Student: What surface of the target does this antibody Fv cover? The target is a bacterial IraD/Gp25-like domain-containing protein.

Target sequence: MDSARVYGRGMAFPPRVGADGRIAWSEGEPNVREAIRIVLSTEPGERLRLPAFGAGLRRFLFEPNTLATHTLIRQTIAEALKRWEPRIQVEAVEVQVDEADAESALATITYRLVATQVQERVSLRVGVSA

Starting design: VH: EVQLQQSGAELVKPGASVKISCKASGYTSTYDYINWVKQSRGKSLEWIGYIATGTGNTNYNQRFKGKATLTVDKSSSTAYIQLNSLTSEDSAVYYCARADYLSPGILMYWGQGTSVTVSS VL: DIVMTQTTSSLSASLGDRVTISCRASQDIFSLLNWYQQKPDGTVKLLLYYASKLQSGVPSRFSGSGSGTDYSLTISNLEPEDIATYYCQQHYDLPLTFGGGTKLEIK

Predicted complex (target, then binder):
């Protein structure tokens, strides 16, 4: 399927894409920050037209909140964003126990926008076992 | 090749503080982890903590909370450990060691070590 | 804390020998184990990570094995520069912890 013409949602990712993606919408492309959250909150198989899409972070729900699990989370996030968000270069992914919630790991992604070279950060929680 | 150069040996009095530097060279690395490890004379290695050089975020071994403070100066590619309220039990060689940002527990490159001697 | 135990604190061997150094964890660490060499001058270097993966620049006479709680480092064809103390270290969970070390001496 030609992803440039059809993409499963109105907020898509590739350059100009989009179903027309429009982020910031003035340029027709989706907001990069929103796209990152969509990639990282999506499980493979959730998008019928693009079943490989997503990071699959829910697979960690039953893993202990250890350094080993955090390392897998870091790698999974970095790989998913490299594959699915070409407008950024991931520079670091940090993962630590969320001190307020032993069943969460807090992931912080530092990235650089390829077009502008501006550095930004975004954080999300990944569910794990206490 | 990455090299880590630590500051020189310290001889200090009980109750004082000391600050050890660890400067990376060989190429620029903005997004790694610097680990600190203590080795008392004739003993094994003891992990103190690490700092993410890109953000300054730290993780400490509980035994060293209040004793050690890790910081980083990104502009000079230098990490620091400050040791407070020194006693004779703090006499040791202190190493810094670099890990990449995806695997902070694999200590790939080590500094030469800094000897700290606390004398009365 | 995960306790790492190296029961042999000192080991003597002859040049050319095959030497095995053991390391035991107090729980399963899922092969998340590194080996380090500390030379007599204090210089430390990583030899192996993930129990068996050889770090770049390390001679192939070094190898690692094990799983679960039991791991070992093997040095085949022992050479003079192998005089050192060898440490295992787990990275399954924080705090990172090291074994007590095994000092290798050559007869």
């Amino acid at each position: 399927m030609d992803s440039a013409r059809v993409y499963g949602r109105g907020m898509a990712f590739p350059p100009r894409v989009g179903a027309d993606g429009r982020i910031a919408w003035s340029e027709g492309e989706p907001n990069v920050r929103e796209a990152i959250r969509i990639v990282l909150s999506t499980e493979p198989g959730e998008r019928l037209r693009l079943p490989a899409f997503g990071a699959g972070l829910r697979r960690f729900l039953f893993e202990p909140n250890t350094l080993a699990t955090h390392t897998l989370i870091r790698q999974t996030i970095a790989e998913a964003l490299k594959r699915w968000e070409p407008r950024i270069q991931v520079e670091a992914v940090e993962v630590q126990v969320d001190e307020a919630d032993a069943e969460s790991a807090l992931a912080t992604i530092t990235y650089r926008l390829v077009a502008t070279q501006v550095q930004e950060r975004v954080s999300l929680r990944v569910g794990v076992s206490a | 090749e990455v090299q880590l150069q630590q500051s020189g040996a310290e001889l200090v009095k009980p109750g004082a503080s000391v600050k050890i530097s660890c400067k990376a060279s060989g190429y620029t690395s903005t997004y790694d982890y610097i680990n600190w490890v203590k080795q008392s004379r004739g003993k094994s290695l003891e992990w103190i903590g690490y700092i993410a050089t890109g953000t300054g975020n730290t993780n400490y071994n509980q035994r060293f909370k209040g004793k050690a403070t890790l910081t980083v100066d990104k502009s000079s590619s230098t990490a620091y450990i400050q040791l407070n309220s020194l006693t004779s039990e703090d006499s040791a060689v202190y190493y810094c060691a670099r890990a990449d940002y995806l695997s902070p527990g694999i200590l790939m490159y080590w500094g030469q070590g800094t000897s700290v001697t606390v004398s009365s | 804390d995960i306790v790492m135990t190296q029961t042999t604190s000192s080991l003597s061997a002859s040049l050319g020998d095959r030497v095995t150094i053991s390391c035991r964890a107090s729980q399963d660490i899922f092969s998340l184990l590194n080996w380090y060499q500390q030379k007599p001058d204090g210089t430390v270097k990583l030899l192996l990570y993930y129990a068996s993966k050889l770090q770049s620049g390390v001679p192939s006479r070094f190898s690692g094995s094990g799983s679960g709680t039991d791991y070992s480092l093997t040095i085949s064809n022992l050479e003079p520069e192998d005089i050192a103390t060898y440490y295992c270290q787990q990275h399954y969970d924080l705090p990172l912890t090291f074994g007590g070390g095994t000092k290798l001496e050559i007869k």

Tutor: It covers a loop, the helix that follows, and neighbouring strands. Structures and binding outcomes alike come from computed predictions, not measurements. Binder residues are marked HC for heavy chain or LC for light chain, and unmarked residues are the target's. Numbering runs sequentially along each chain.

Student: Take tyrosine in place of HC Thr55, which packs against and hydrogen-bonds to Glu94, with serine in place of LC Asp93, which rests on Thr66 and bonds to the Leu67 backbone. Would they strengthen the grip?

Tutor: No, the predicted grip weakens, so the starting design remains the parent, our best so far. HC Tyr55 lies against Glu94 and Arg121, and LC Ser93 still meets Thr66, but neither keeps the old hydrogen bond. HC Gly54 also loses its backbone bond to Arg121. Lost polar contacts probably matter, though either replacement could be responsible.

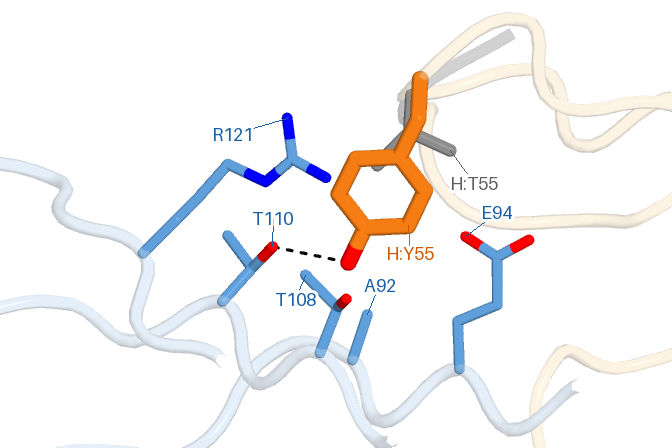
Tyrosine (orange) in place of HC Thr55 (gray), with target Ala92, Glu94, Thr108, Thr110 and Arg121 in blue. Here and below, any dashes link polar atoms that lie close in one sampled model; only those that persist from model to model count as bonds in the text.

Student: HC Tyr101 lies against Glu91 and Ala92 on a strand. Does phenylalanine in its place, with glutamate in place of LC Asp93, reduce binding?

Tutor: Yes, predicted binding drops. Phenylalanine keeps the ring's contacts, while LC Glu93 stays on Thr66 but loses the Leu67 bond. The longer acid is the likelier culprit, although the pair leaves that unsettled.

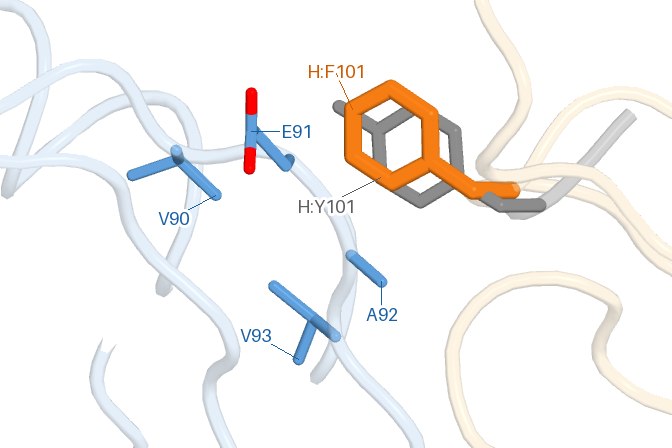
Phenylalanine in place of HC Tyr101, with target Val90, Glu91, Ala92 and Val93.

Student: LC Tyr92 sits against Thr66 and Ala68, and its backbone bonds to those of Leu67 and Ala68. Were the binder to carry leucine there, how would it fare?

Tutor: Likely worse than the parent. Leucine keeps only the backbone bond to Ala68, and LC Leu32 loses its packing there, though HC Tyr33 gains a bond to Arg74. The branched side chain may engage this loop less well.

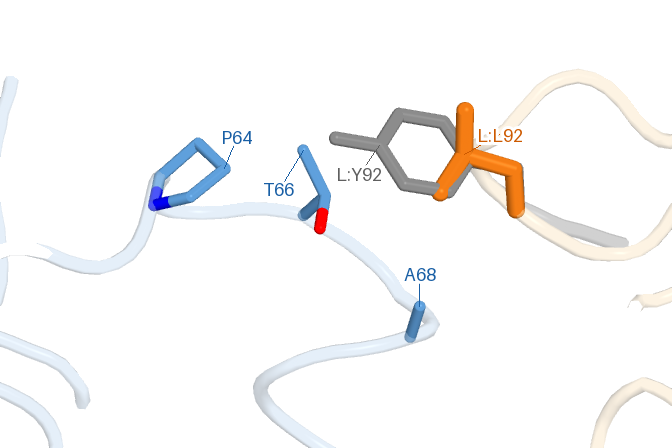
Leucine in place of LC Tyr92, with target Pro64, Thr66 and Ala68.

Student: HC Tyr31 hydrogen-bonds to Glu91 and Gln119 and packs against Glu91, Ala92 and Thr110. Is phenylalanine in its place better, worse or the same?

Tutor: About the same, as modelled. The packing survives, the hydroxyl's bonds disappear, and the HC Leu102 backbone gains a bond to Arg74. The hydroxyl seems dispensable, or its loss is offset. The parent stays.

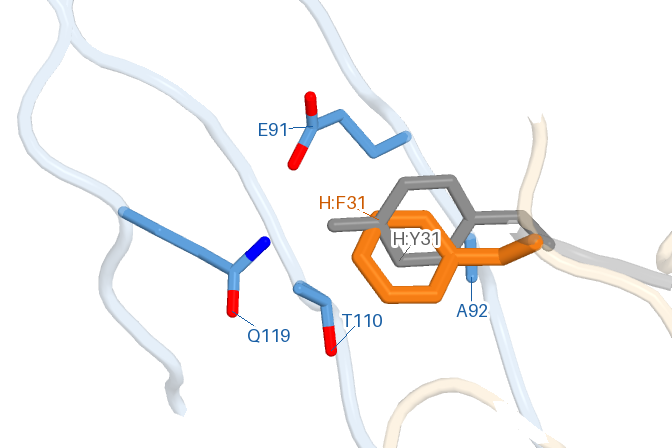
Phenylalanine in place of HC Tyr31, with target Glu91, Ala92, Thr110 and Gln119.

Student: Would arginine in place of LC Tyr92, the ring against Thr66 and Ala68, strengthen the grip?

Tutor: No, the predicted grip is far weaker. The binder cannot be placed reliably on the target, so there are no contacts to explain why.

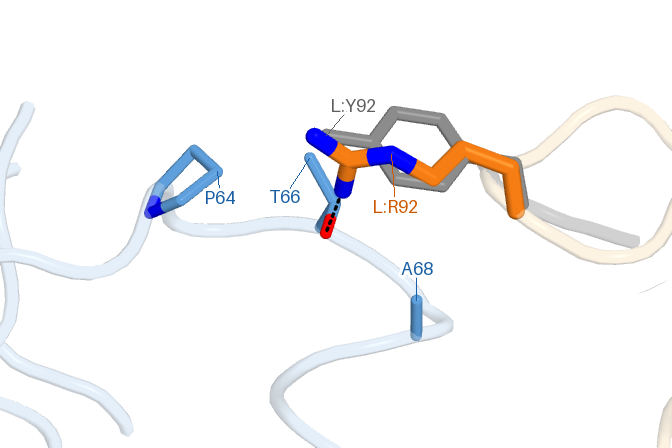
Arginine in place of LC Tyr92, with target Pro64, Thr66 and Ala68.

Student: Consider glycine in place of HC Tyr31, removing the ring from Glu91, Ala92 and Thr110, with leucine in place of HC Gly54, whose backbone bonds to Arg121. Does that reduce binding?

Tutor: No, predicted binding increases, and this design becomes the parent. HC Gly31 only grazes Glu91 and Ala92, but HC Leu54 covers Glu91 and Thr110 while keeping the Arg121 bond. HC Ala52 also settles against Glu94. Leucine appears to take over surface the ring vacates, though neither replacement can be credited alone.

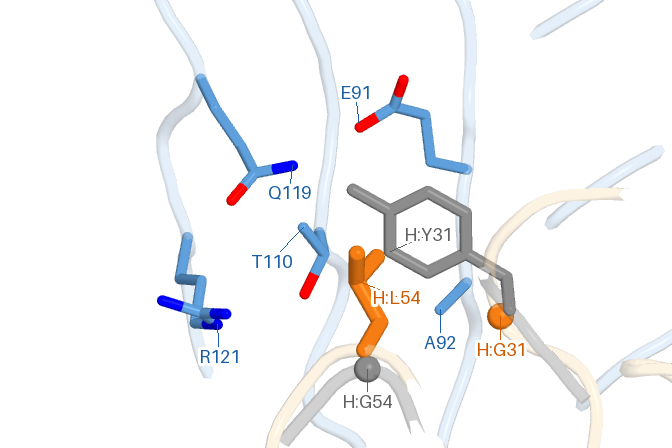
Glycine in place of HC Tyr31 and leucine in place of HC Gly54, with target Glu91, Ala92, Thr110 and Arg121.

Student: LC Tyr50 just brushes Gln75 on the helix. With valine in its place, how would the binder fare?

Tutor: Likely on par with the parent, which stays. Valine makes no lasting target contact, suggesting the ring contributes little.

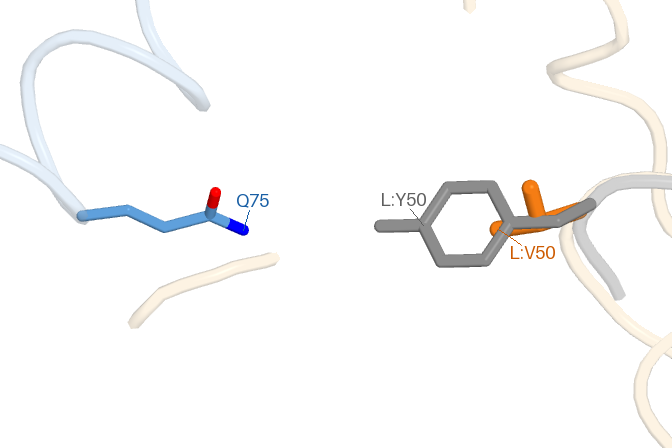
Valine in place of LC Tyr50, with target Gln75.

Student: What about asparagine in place of LC Asp93, at Thr66 and the Leu67 backbone: better, worse or the same?

Tutor: The same or nearly so in the prediction, and aspartate stays. Asparagine preserves both packing and hydrogen bond. A backbone NH can donate to a neutral oxygen, so reach and shape probably matter more than charge.

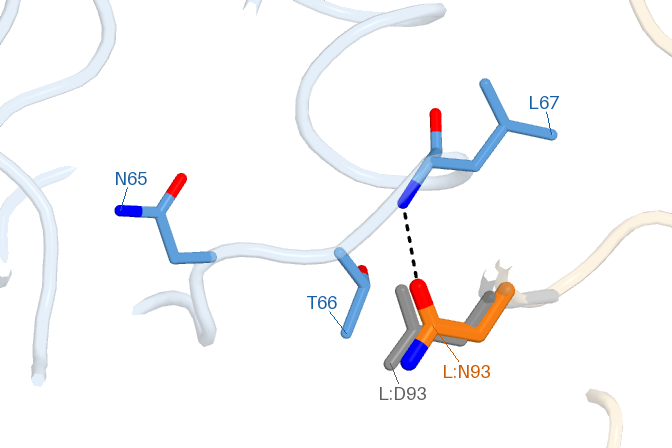
Asparagine in place of LC Asp93, with target Asn65, Thr66 and Leu67.

Student: Would isoleucine in place of LC Tyr50, near Gln75, together with arginine in place of LC Tyr92, on Thr66 and Ala68, strengthen the grip?

Tutor: No, computed binding stays roughly where it was, and neither is kept. Isoleucine has no stable target contact. LC Arg92 hydrogen-bonds to Thr66 and retains the Ala68 backbone bond, while HC Tyr101 gains packing against Val93 and a backbone bond to Arg74. Arginine's cost apparently depends on context, but both the parent and LC position 50 differ from the earlier design, so the cause is unclear.

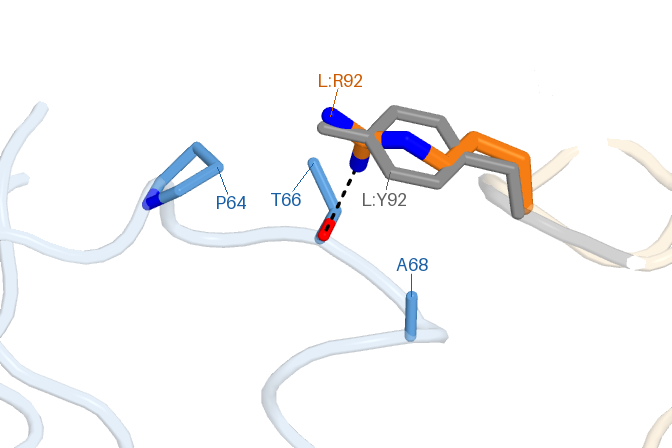
Arginine in place of LC Tyr92, with target Pro64, Thr66 and Ala68.

Student: Does threonine in place of HC Tyr101, on Glu91 and Ala92, plus glutamate in place of LC Asp93, on Thr66 and Leu67, reduce binding?

Tutor: Yes, it reduces predicted binding. HC Thr101 gives up the ring's packing and bonds to Arg74 through its backbone, and glutamate again misses the Leu67 bond. HC Leu54 slips off Glu91 and HC Leu102 off Gln75, although HC Pro104 reaches Leu67. Both replacements could contribute.

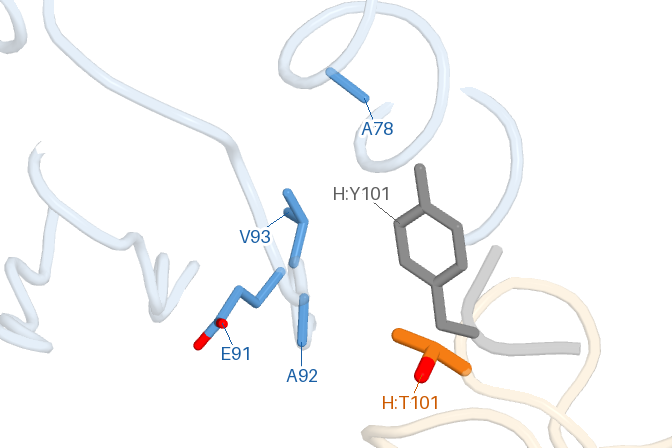
Threonine in place of HC Tyr101, with target Ala78, Glu91, Ala92 and Val93.

Student: HC Pro104 rests against Arg74 on the helix. Were the binder to carry tryptophan there, how would it fare?

Tutor: Likely far worse than the parent, with no dependable bound arrangement. The bulky indole may crowd the helix, or the binder's loop may need proline's rigidity.

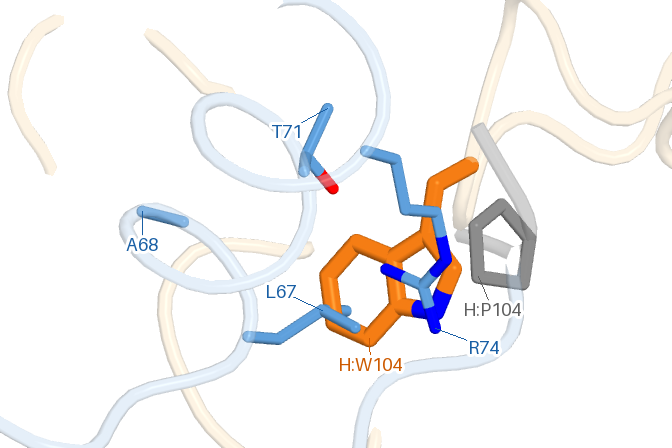
Tryptophan in place of HC Pro104, overlaid on the parent's pose, with target Leu67, Ala68, Thr71 and Arg74.

Student: LC Leu96 lightly touches Leu67. Is glutamate in its place better, worse or the same?

Tutor: Far worse, by prediction, and the binder's placement becomes uncertain. A charge beside nonpolar Leu67 could be costly to bury, or could disturb packing between the antibody's chains.

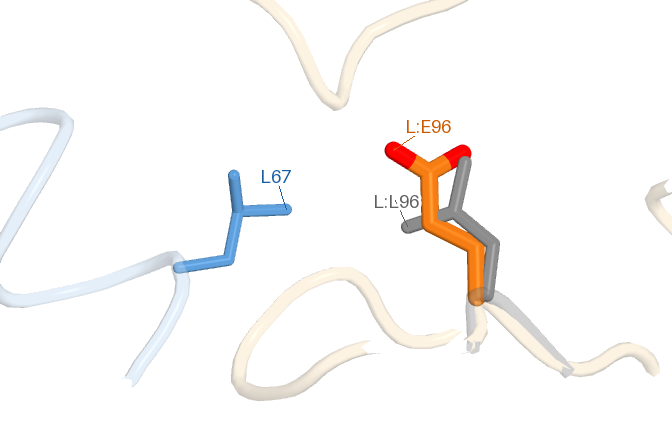
Glutamate in place of LC Leu96, overlaid on the parent's pose, with target Leu67.

Student: HC Gly105 also skims Leu67. Would threonine in its place strengthen the grip?

Tutor: No, the expected grip weakens sharply, and no trustworthy complex emerges. Perhaps a branched side chain has no room, or the loop needs backbone angles that favor glycine.

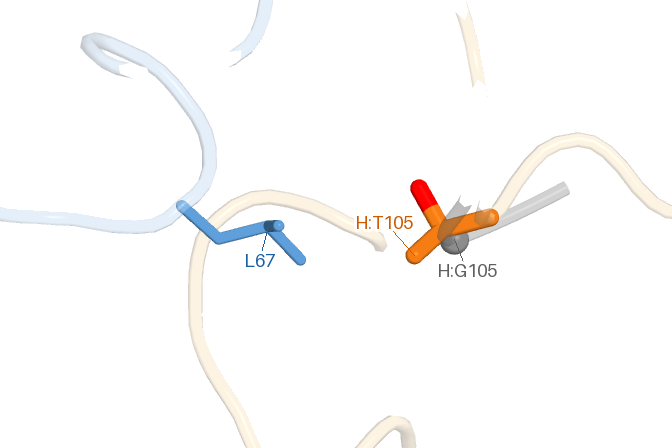
Threonine in place of HC Gly105, with target Leu67.

Student: Does tyrosine in place of LC Leu32, which packs against Ala68, reduce binding?

Tutor: No, it increases modelled binding, giving a new parent. LC Tyr32 still sits on Ala68, while HC Ala52 eases away from Glu94. A flat ring may cover the small alanine better, but the contacts alone do not explain the gain.

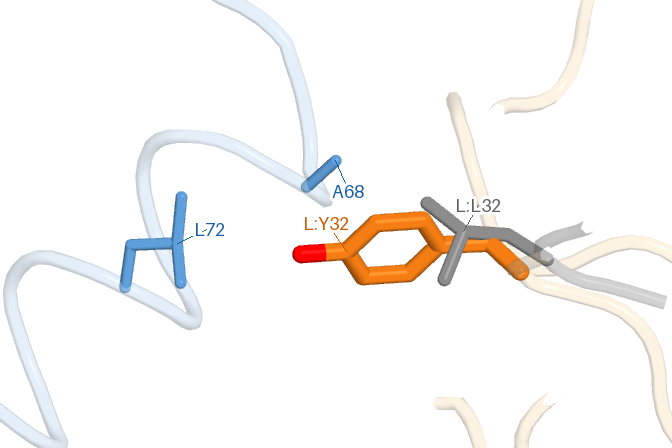
Tyrosine in place of LC Leu32, with target Ala68 and Leu72.

Student: HC Ala52 now only grazes Glu94. With asparagine in its place, how would the binder fare?

Tutor: Likely better than the parent, and it is kept. Asparagine itself merely brushes Ala92 and Glu94. However, HC Thr30 now packs against Glu91, HC Gly31 bonds backbone to backbone with Glu91, and HC Asn57 gains packing against Glu94. The benefit may be indirect, seating these loops more closely along the strand.

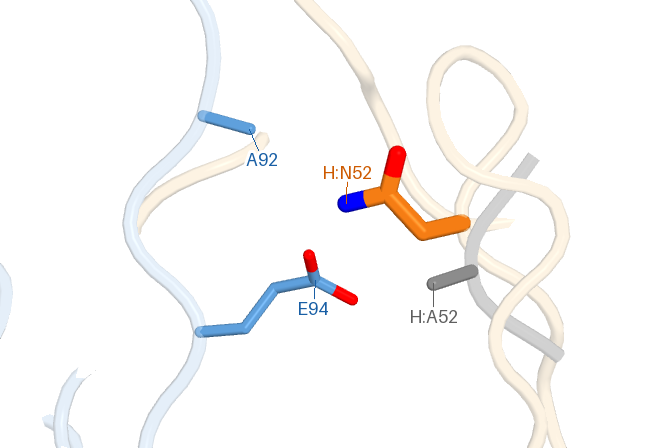
Asparagine in place of HC Ala52, with target Ala92 and Glu94.

Student: Which design is best overall?

Tutor: This one, predicted to bind far better than the start, with a confidently modelled interface. It carries HC Gly31, HC Asn52, HC Leu54 and LC Tyr32.

Final design: VH: EVQLQQSGAELVKPGASVKISCKASGYTSTGDYINWVKQSRGKSLEWIGYINTLTGNTNYNQRFKGKATLTVDKSSSTAYIQLNSLTSEDSAVYYCARADYLSPGILMYWGQGTSVTVSS VL: DIVMTQTTSSLSASLGDRVTISCRASQDIFSYLNWYQQKPDGTVKLLLYYASKLQSGVPSRFSGSGSGTDYSLTISNLEPEDIATYYCQQHYDLPLTFGGGTKLEIK

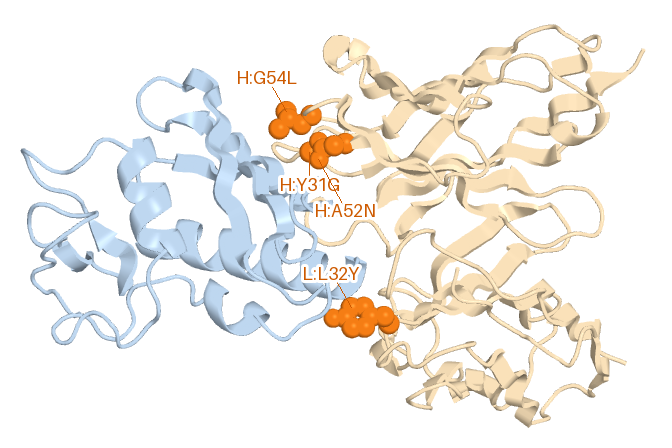
The whole final complex, with the target pale blue, the binder pale orange and side chains that differ from the start as orange spheres.

Student: What does this target want from a binder?

Tutor: Along the strands, the predictions favor leucine at HC 54 over Glu91 and Thr110, paired with glycine at HC 31, plus asparagine at HC 52 and probably a ring at HC 101. Small polar side chains supply hydrogen bonds: HC Thr55 and HC Asn57 to Glu94, and HC Ser29 to Gln89.

On the helix, they favor nonpolar packing, with HC Leu102 across Arg74, Gln75 and Ala78, compact HC Pro104 against Arg74, and the ring of LC Tyr32 over Ala68. Where loop meets helix, they favor tyrosine at LC 92, with LC Leu94 against Leu67 and aspartate or asparagine at LC 93 to meet its backbone.

LC position 50 tolerates a smaller side chain, but light contact does not always mean freedom to change. The predictions argue strongly against bulky tryptophan at HC 104 and, beside Leu67, against threonine at HC 105 or glutamate at LC 96.